The target is a SET domain-containing protein from Menderavirus, possibly a single domain of it: MNDPFYIQKSEVHGRGCFAARKILTGEMIRVAVILVQRDTDSDHLFPWDRENKSICLSAVSLCNSSEKPNLKIIEVNKEHLTKTFRATRDIEPGEEIFLKYRI

The starting binder is a nanobody: QVQLVESGGGLVQAGGSLRLSCTASGRIDDNYVMAWFRQAPGKERDRVSAIAWSDGSTWYHDSVKGRFTISRDNAKNTVYLQMNSLKPEDTAVYYCAAFDTTFRLFEEAKEYWGQGTQVTVSS

Computed backbone of the complex, before any changes:
Amino acid sequence: MNDPFYIQKSEVHGRGCFAARKILTGEMIRVAVILVQRDTDSDHLFPWDRENKSICLSAVSLCNSSEKPNLKIIEVNKEHLTKTFRATRDIEPGEEIFLKYRI
Amino acid sequence: QVQLVESGGGLVQAGGSLRLSCTASGRIDDNYVMAWFRQAPGKERDRVSAIAWSDGSTWYHDSVKGRFTISRDNAKNTVYLQMNSLKPEDTAVYYCAAFDTTFRLFEEAKEYWGQGTQVTVSS
Repeated sequence: MNDPFYIQKSEVHGRGCFAARKILTGEMIRVAVILVQRDTDSDHLFPWDRENKSICLSAVSLCNSSEKPNLKIIEVNKEHLTKTFRATRDIEPGEEIFLKYRI
Repeated sequence: QVQLVESGGGLVQAGGSLRLSCTASGRIDDNYVMAWFRQAPGKERDRVSAIAWSDGSTWYHDSVKGRFTISRDNAKNTVYLQMNSLKPEDTAVYYCAAFDTTFRLFEEAKEYWGQGTQVTVSS
């Protein structure tokens, strides 16, 4: 899977997720996930269900949070083990990708 | 491993033009984003323009949009920055950078930097 993300040092905090090409407003990017046990010690985990958390097989696992995200999760497919993201605006190559995490 | 060599810098009067070149002495493929950065004295290094090797899409900082054009020659592993209507504010050391965006779980893209070329725009 050749998704449009890569990991780089972030000016915001630590490492971040960046666009490897232009991503258009509304463009959807589907990534595969793997499941790990809920008590797994990692900062790259996303919610899944009561027994599991997920790791995206993508740099999107390392997105920093922003109150003004340029990417959103729009679907979690538990049958196919995927997550689908949608760009909220045009994102240019080399631009950092942000999600909005809820605490 | 990629080595980057910039050329084309120099002294020019305001309103003038310069063309920077950056040649890679290694394999550049569709997984690369190439970019120009600049650093003025006492300031942080800022991204000026970028081009995705995969599809040729480009980005420009607002301060250079309409005046600067990034382009590439795939056969020569070369990226160019055409700088028109130069202003004293454009004075900086310009750096070429290459980012290998090949996905590796939890690993940063490898980055390669040139040594920089001085651009000086006089009033």

The site spans target strands carrying Tyr6, Ile7, Gln8, Arg15 and Ile55, and loops carrying Ala20, Lys22, Leu57 and Glu92 to Glu95. The nanobody's CDR3 lies along the strands and reaches Leu57, while CDR2 meets Lys22 and Pro93. Numbering is sequential along each chain. Substituted residues always belong to the nanobody, and their contact partners to the target.

All structures are predictions, and each effect comes from comparing modelled interfaces, not from measurement. Each candidate is built on and judged against the incumbent, the leading design at that point.

## Candidate 1: CDR2 and CDR3

Ser57His/Glu108Asn replaces a serine hydrogen-bonded to the Lys22 backbone and a glutamate lying against Ile7 and Arg15. Predicted affinity is much higher, and this becomes the incumbent. His57 rests on Lys22 and Pro93, while Asn108 hydrogen-bonds to Arg15. The ring's broader surface and the amide's bond may both help.

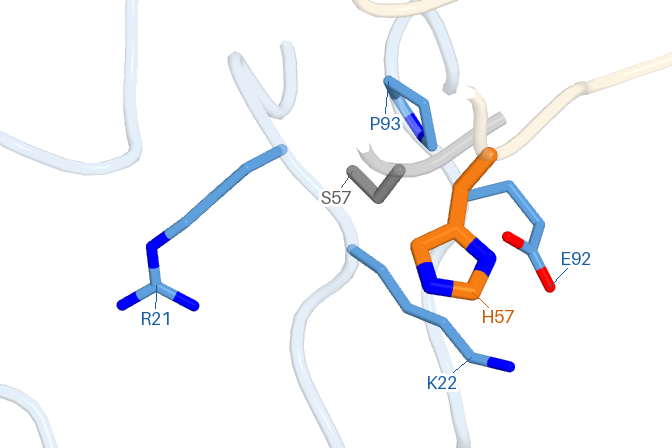
Ser57His beside Arg21, Lys22, Glu92 and Pro93, with the old side chain gray, the new one orange and target residues blue. Throughout, dashed lines are the polar contacts of just the one model drawn; the text counts only contacts that most of the models share.

## Candidate 2: CDR1 and CDR3

Asn31Asp/Phe103Ile changes an asparagine that grazes Asn2 and a ring now resting on Asp3. The calculation strongly disfavors the pair. No reliable binding mode emerges, though added negative charge near the target's Asp3 could be unwelcome.

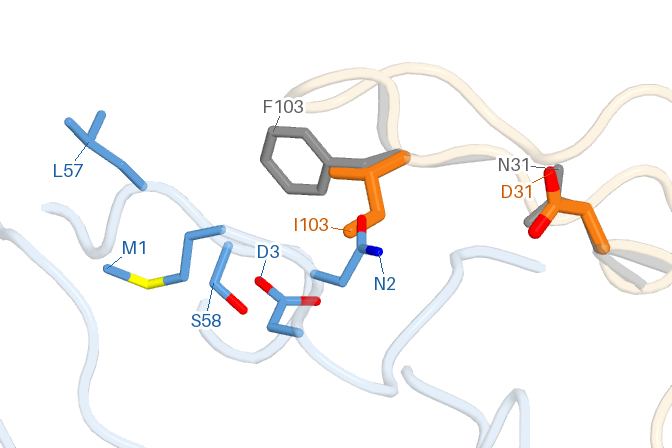
Asn31Asp and Phe103Ile with target Asn2, Asp3 and Leu57.

## Candidate 3: late CDR3

In Glu107Asp/Ala109Arg, the glutamate only brushes Ile7 and Arg15, while the alanine touches Tyr6 and shares a backbone hydrogen bond with Ile7. Predicted affinity is far lower. The complex is poorly defined, perhaps because arginine cannot fit where the backbones run so close.

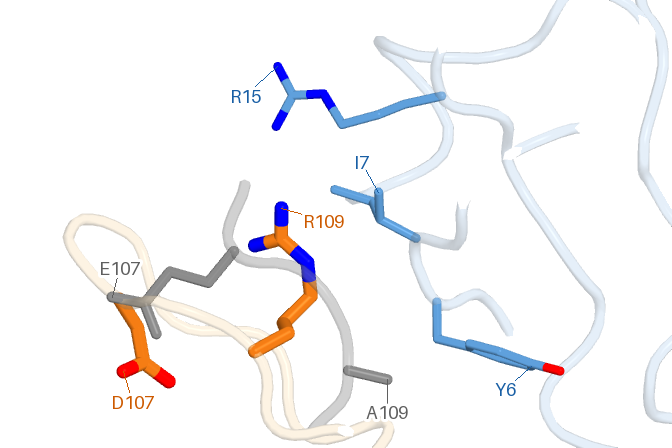
Glu107Asp and Ala109Arg near target Tyr6, Ile7 and Arg15.

## Candidate 4: two aromatic positions

Trp59Val/Phe103Tyr removes an indole lying across Glu92 and Glu95 and adds a hydroxyl to the ring on Asp3. This is predicted to diminish binding sharply. The nanobody's placement becomes uncertain, and valine plausibly covers too little of the glutamate side chains.

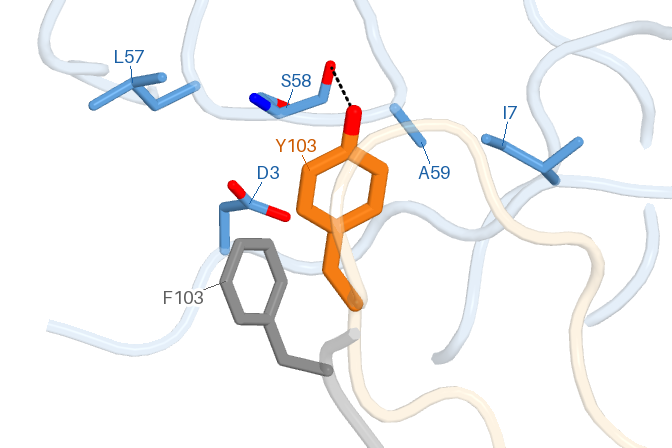
Phe103Tyr with target Asp3, Leu57 and Ser58.

## Candidate 5: positions 59 and 107

Trp59Met/Glu107Trp alters the indole on Glu92 and Glu95 and the glutamate skirting Ile7 and Arg15. The pair is heavily disfavored by the calculation. With no dependable model, either the lost flat surface at 59 or the added bulk at 107 could be responsible.

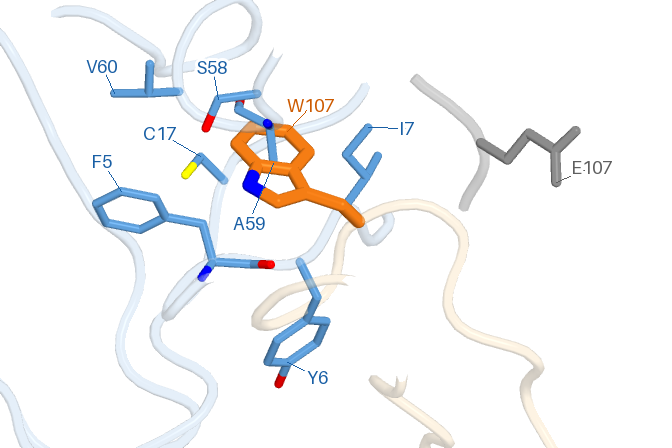
Glu107Trp, overlaid on the incumbent's pose, near target Phe5, Ile7 and Ser58.

## Candidate 6: mid-CDR3

Phe103Met/Leu105Met puts flexible chains in place of the residues touching Asp3 and Leu57, respectively. Predicted affinity falls a long way. Met103 only grazes Asp3 and Leu57, and Met105 keeps the Leu57 contact. Leucine's branched shape may fit better, but the contacts hardly explain so large a loss.

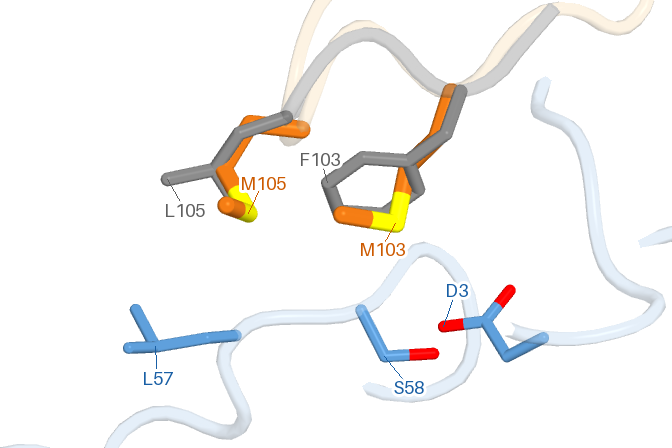
Phe103Met and Leu105Met beside target Asp3, Leu57 and Ser58.

## Candidate 7: positions 59 and 101

Trp59Asn/Thr101Met exchanges the indole on Glu92 and Glu95 and a threonine seated against Tyr6 and Ala20. The substitutions are predicted to diminish binding greatly. No clear arrangement results; asparagine may be too small for its place, or methionine too long.

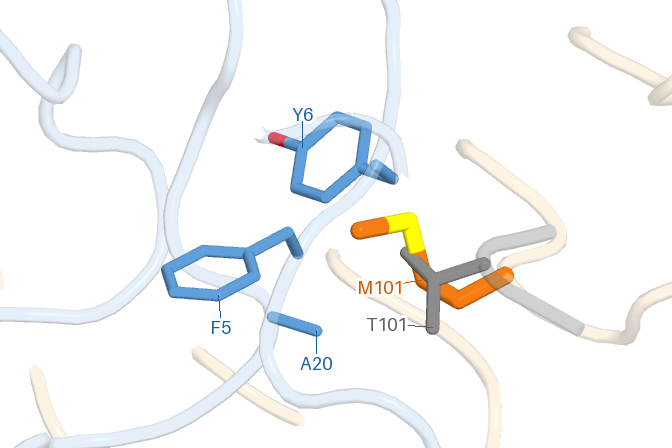
Thr101Met, superposed on the incumbent's pose, with target Phe5, Tyr6 and Ala20.

## Candidate 8: positions 59 and 107

Trp59Arg/Glu107Tyr introduces positive charge where tryptophan meets Glu92 and Glu95, and a ring where glutamate brushes Ile7 and Arg15. Predicted affinity is much lower. The docking is unreliable, so any attraction between arginine and the target's glutamates seems insufficient to carry this pair.

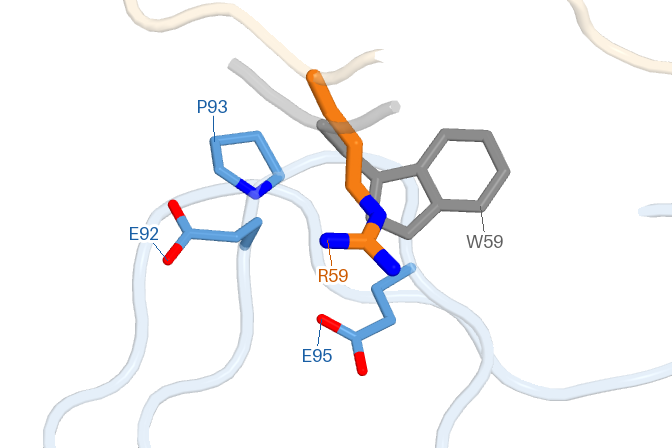
Trp59Arg next to target Glu92, Pro93 and Glu95.

## Candidate 9: positions 58 and 103

Thr58Ala/Phe103Asn trims a threonine at the fringe of Glu92 and Pro93 and replaces the ring on Asp3. The calculation favors this candidate, the new incumbent. Ala58 stays peripheral, Asn103 has no persistent partner, and the nanobody's Arg47 trades a backbone hydrogen bond to Glu11 for packing against it. The phenyl ring appears dispensable, though the contacts leave the gain unexplained.

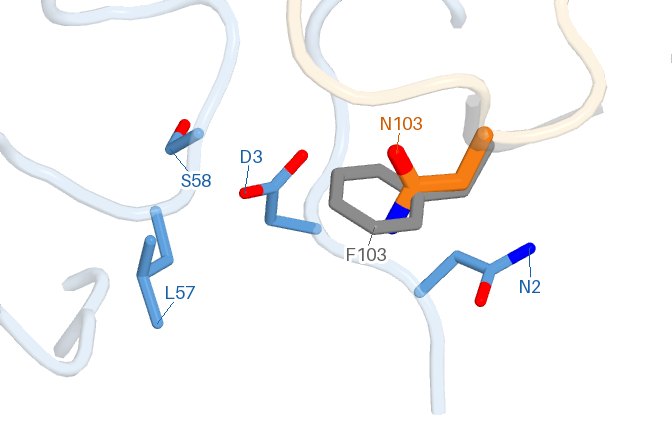
Phe103Asn with target Asn2, Asp3, Leu57 and Ser58.

## Candidate 10: positions 101 and 107

Thr101Ile/Glu107Tyr enlarges both the threonine against Tyr6 and Ala20 and the glutamate near Ile7 and Arg15. Predicted affinity drops steeply. The model settles on no trustworthy complex, possibly because of crowding or the loss of polar groups.

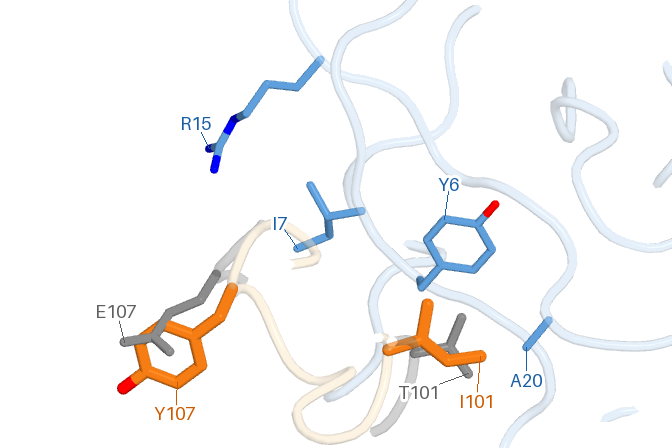
Thr101Ile and Glu107Tyr among target Tyr6, Ile7, Arg15 and Ala20.

## Candidate 11: positions 52 and 107

Ala52Leu/Glu107Asp extends an alanine touching Pro93 and shortens the glutamate bordering Ile7 and Arg15. The calculation strongly disfavors it. The binding mode is unresolved. Leucine may push against the rigid proline, although Asp107, also present in candidate 3, could contribute.

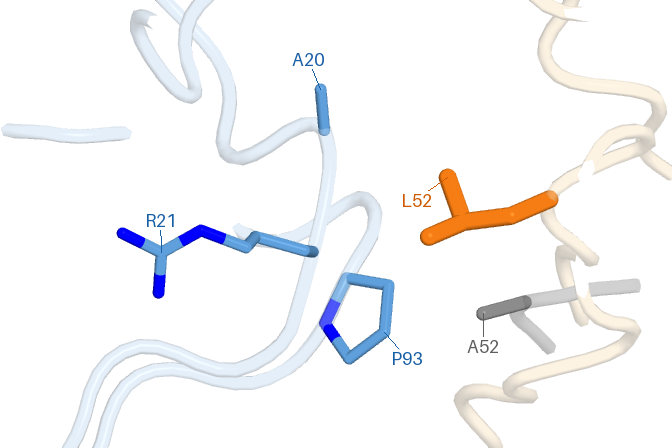
Ala52Leu beside target Ala20, Arg21 and Pro93.

## Candidate 12: CDR1 and CDR3

Val33Tyr/Ala109Ile adds bulk to the valine on Ala20 and to the alanine that touches Tyr6 and pairs with the Ile7 backbone. A large fall in affinity is predicted. No convincing complex forms in the model, suggesting that at least one position lacks spare room.

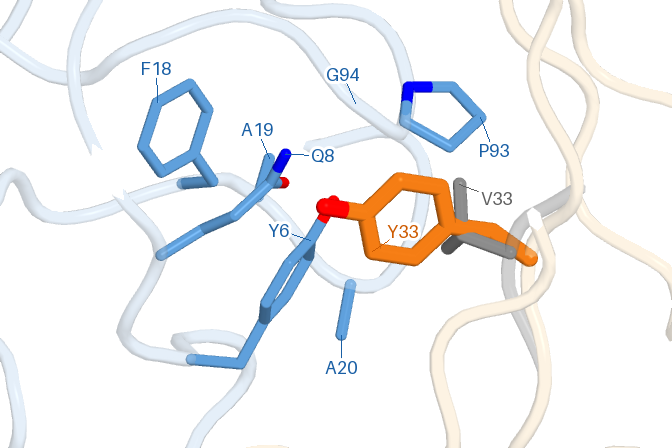
Val33Tyr, laid onto the incumbent's pose, near target Tyr6, Phe18 and Ala20.

## Candidate 13: positions 101 and 105

Thr101Ala/Leu105Val shrinks the threonine on Tyr6 and Ala20 and the leucine on Leu57. Predicted affinity is far lower. Both keep their partners, while the nanobody's Val33 gains Tyr6 and its Arg47 stops packing against Glu11. Smaller side chains probably fill the same spaces less completely.

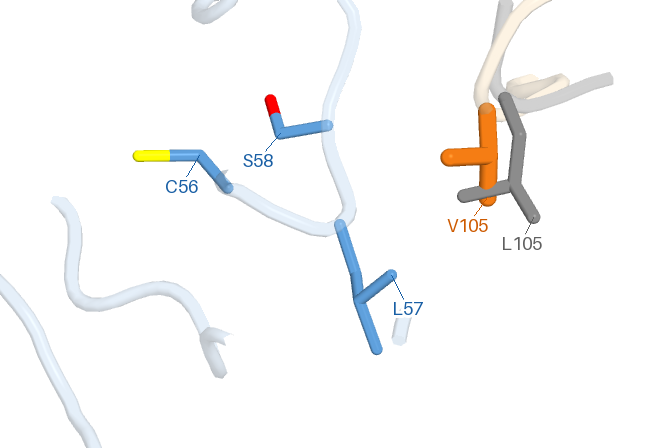
Leu105Val with target Cys56, Leu57 and Ser58.

## Candidate 14: positions 99 and 106

Phe99Ile/Phe106Trp changes one ring lying on Tyr6 and Gln8, and another that touches Ile55 while its backbone hydrogen-bonds to Arg15. The pair is predicted to boost binding and becomes the incumbent.

Ile99 keeps the same partners. Trp106 retains the old contacts, reaches Cys56, Leu57 and Leu62, and hydrogen-bonds to the backbone of Cys56 and Ser58. Elsewhere on the nanobody, Glu44 gains a salt bridge with Lys9, Arg47 a bond to the Lys9 backbone, and Glu111 a bond to Gln8. The indole, offering more nonpolar surface and an NH donor, is the likeliest contributor, though it is not tested alone.

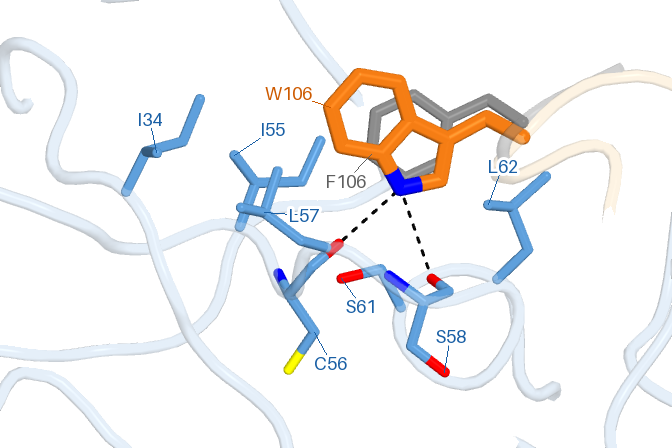
Phe106Trp among target Ile55, Cys56, Leu57, Ser58 and Leu62.

## Candidate 15: positions 57 and 99

His57Leu/Ile99Thr replaces the ring on Lys22 and Pro93 and the isoleucine on Tyr6 and Gln8. It is strongly disfavored by the calculation. The nanobody cannot be placed reliably; leucine lacks histidine's flat, polar ring, and threonine may cover Tyr6 poorly.

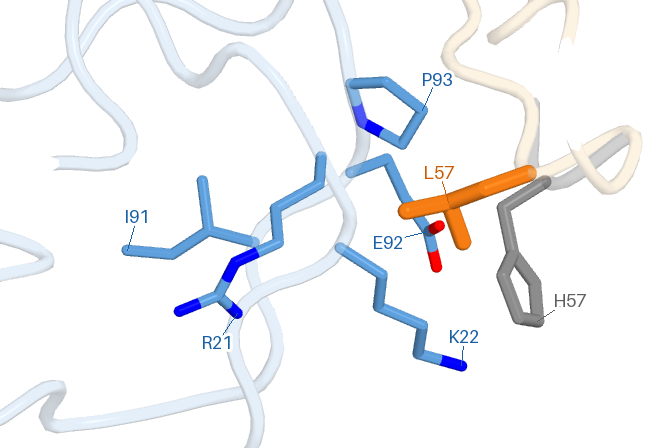
His57Leu, overlaid on the incumbent's pose, near target Lys22, Glu92 and Pro93.

## Candidate 16: early CDR3

Ile99Leu/Thr101Met alters two residues that share Tyr6, the first also touching Gln8 and the second Ala20. Predicted affinity is much lower, and the modelled interface is unreliable. Since leucine matches isoleucine in size, Met101, also present in candidate 7, is the more natural suspect.

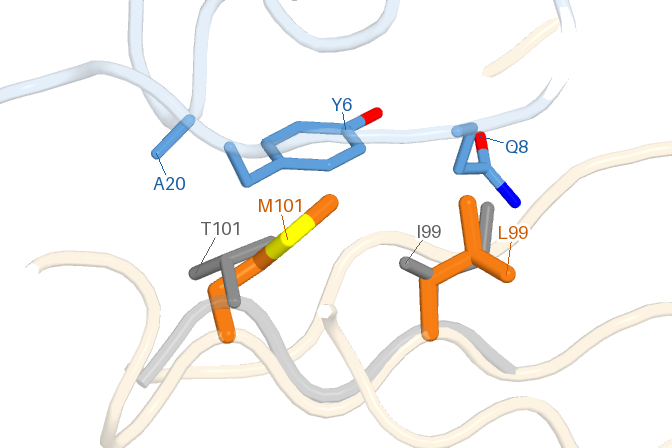
Ile99Leu and Thr101Met, superposed on the incumbent's pose, with target Tyr6, Gln8 and Ala20.

## Candidate 17: CDR2

Ala50Leu/Trp59His enlarges an alanine just reaching Pro93 and Gly94 and reduces the ring on Glu92 and Glu95. This is predicted to diminish binding substantially. Leu50 sits against Pro93 and Gly94, and His59 keeps both glutamates. The nanobody's Arg47 and Asp55 gain bonds to the Gly94 and Lys22 backbones, respectively, but Glu44 loses its Lys9 salt bridge and Arg47 its bonds to Gln8 and Lys9. The nanobody may have shifted, gaining one edge at the expense of another.

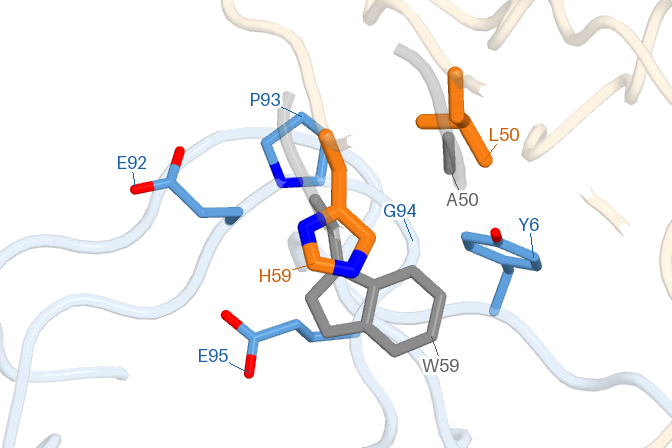
Ala50Leu and Trp59His beside target Glu92, Pro93, Gly94 and Glu95.

## What the target wants

Candidate 14 is the best overall, with predicted affinity far above the start and a confidently modelled interface. It carries Ser57His/Thr58Ala/Phe99Ile/Phe103Asn/Phe106Trp/Glu108Asn: QVQLVESGGGLVQAGGSLRLSCTASGRIDDNYVMAWFRQAPGKERDRVSAIAWSDGHAWYHDSVKGRFTISRDNAKNTVYLQMNSLKPEDTAVYYCAAIDTTNRLWENAKEYWGQGTQVTVSS

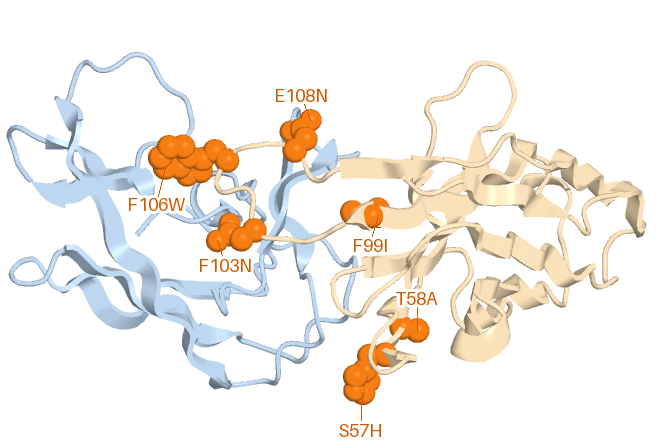
The final complex, with the target pale blue, the nanobody pale orange and side chains differing from the start as orange spheres.

Substitutions come in pairs, so individual preferences remain inferences. In CDR3, the predictions favor tryptophan at 106 against the target's Ile55 to Leu62 stretch, leucine at 105 on Leu57, and asparagine at 108 bonding to Arg15. Around the target's Tyr6 they favor compact side chains: Ile99, Thr101 and Ala109, whose backbone pairs with Ile7. Position 103 can be small and polar.

In CDR2, they favor histidine at 57 over Lys22 and Pro93, and tryptophan at 59 across Glu92 and Glu95. The nanobody's Glu44, Arg47 and Glu111 supply polar partners for the target's Gln8, Lys9 and Glu11.

The calculations argue against added bulk at nanobody positions 33, 50, 52 and 109, and against replacing Trp59, Thr101, Leu105 or even the lightly engaged Glu107. Every candidate making such a change has much lower predicted affinity.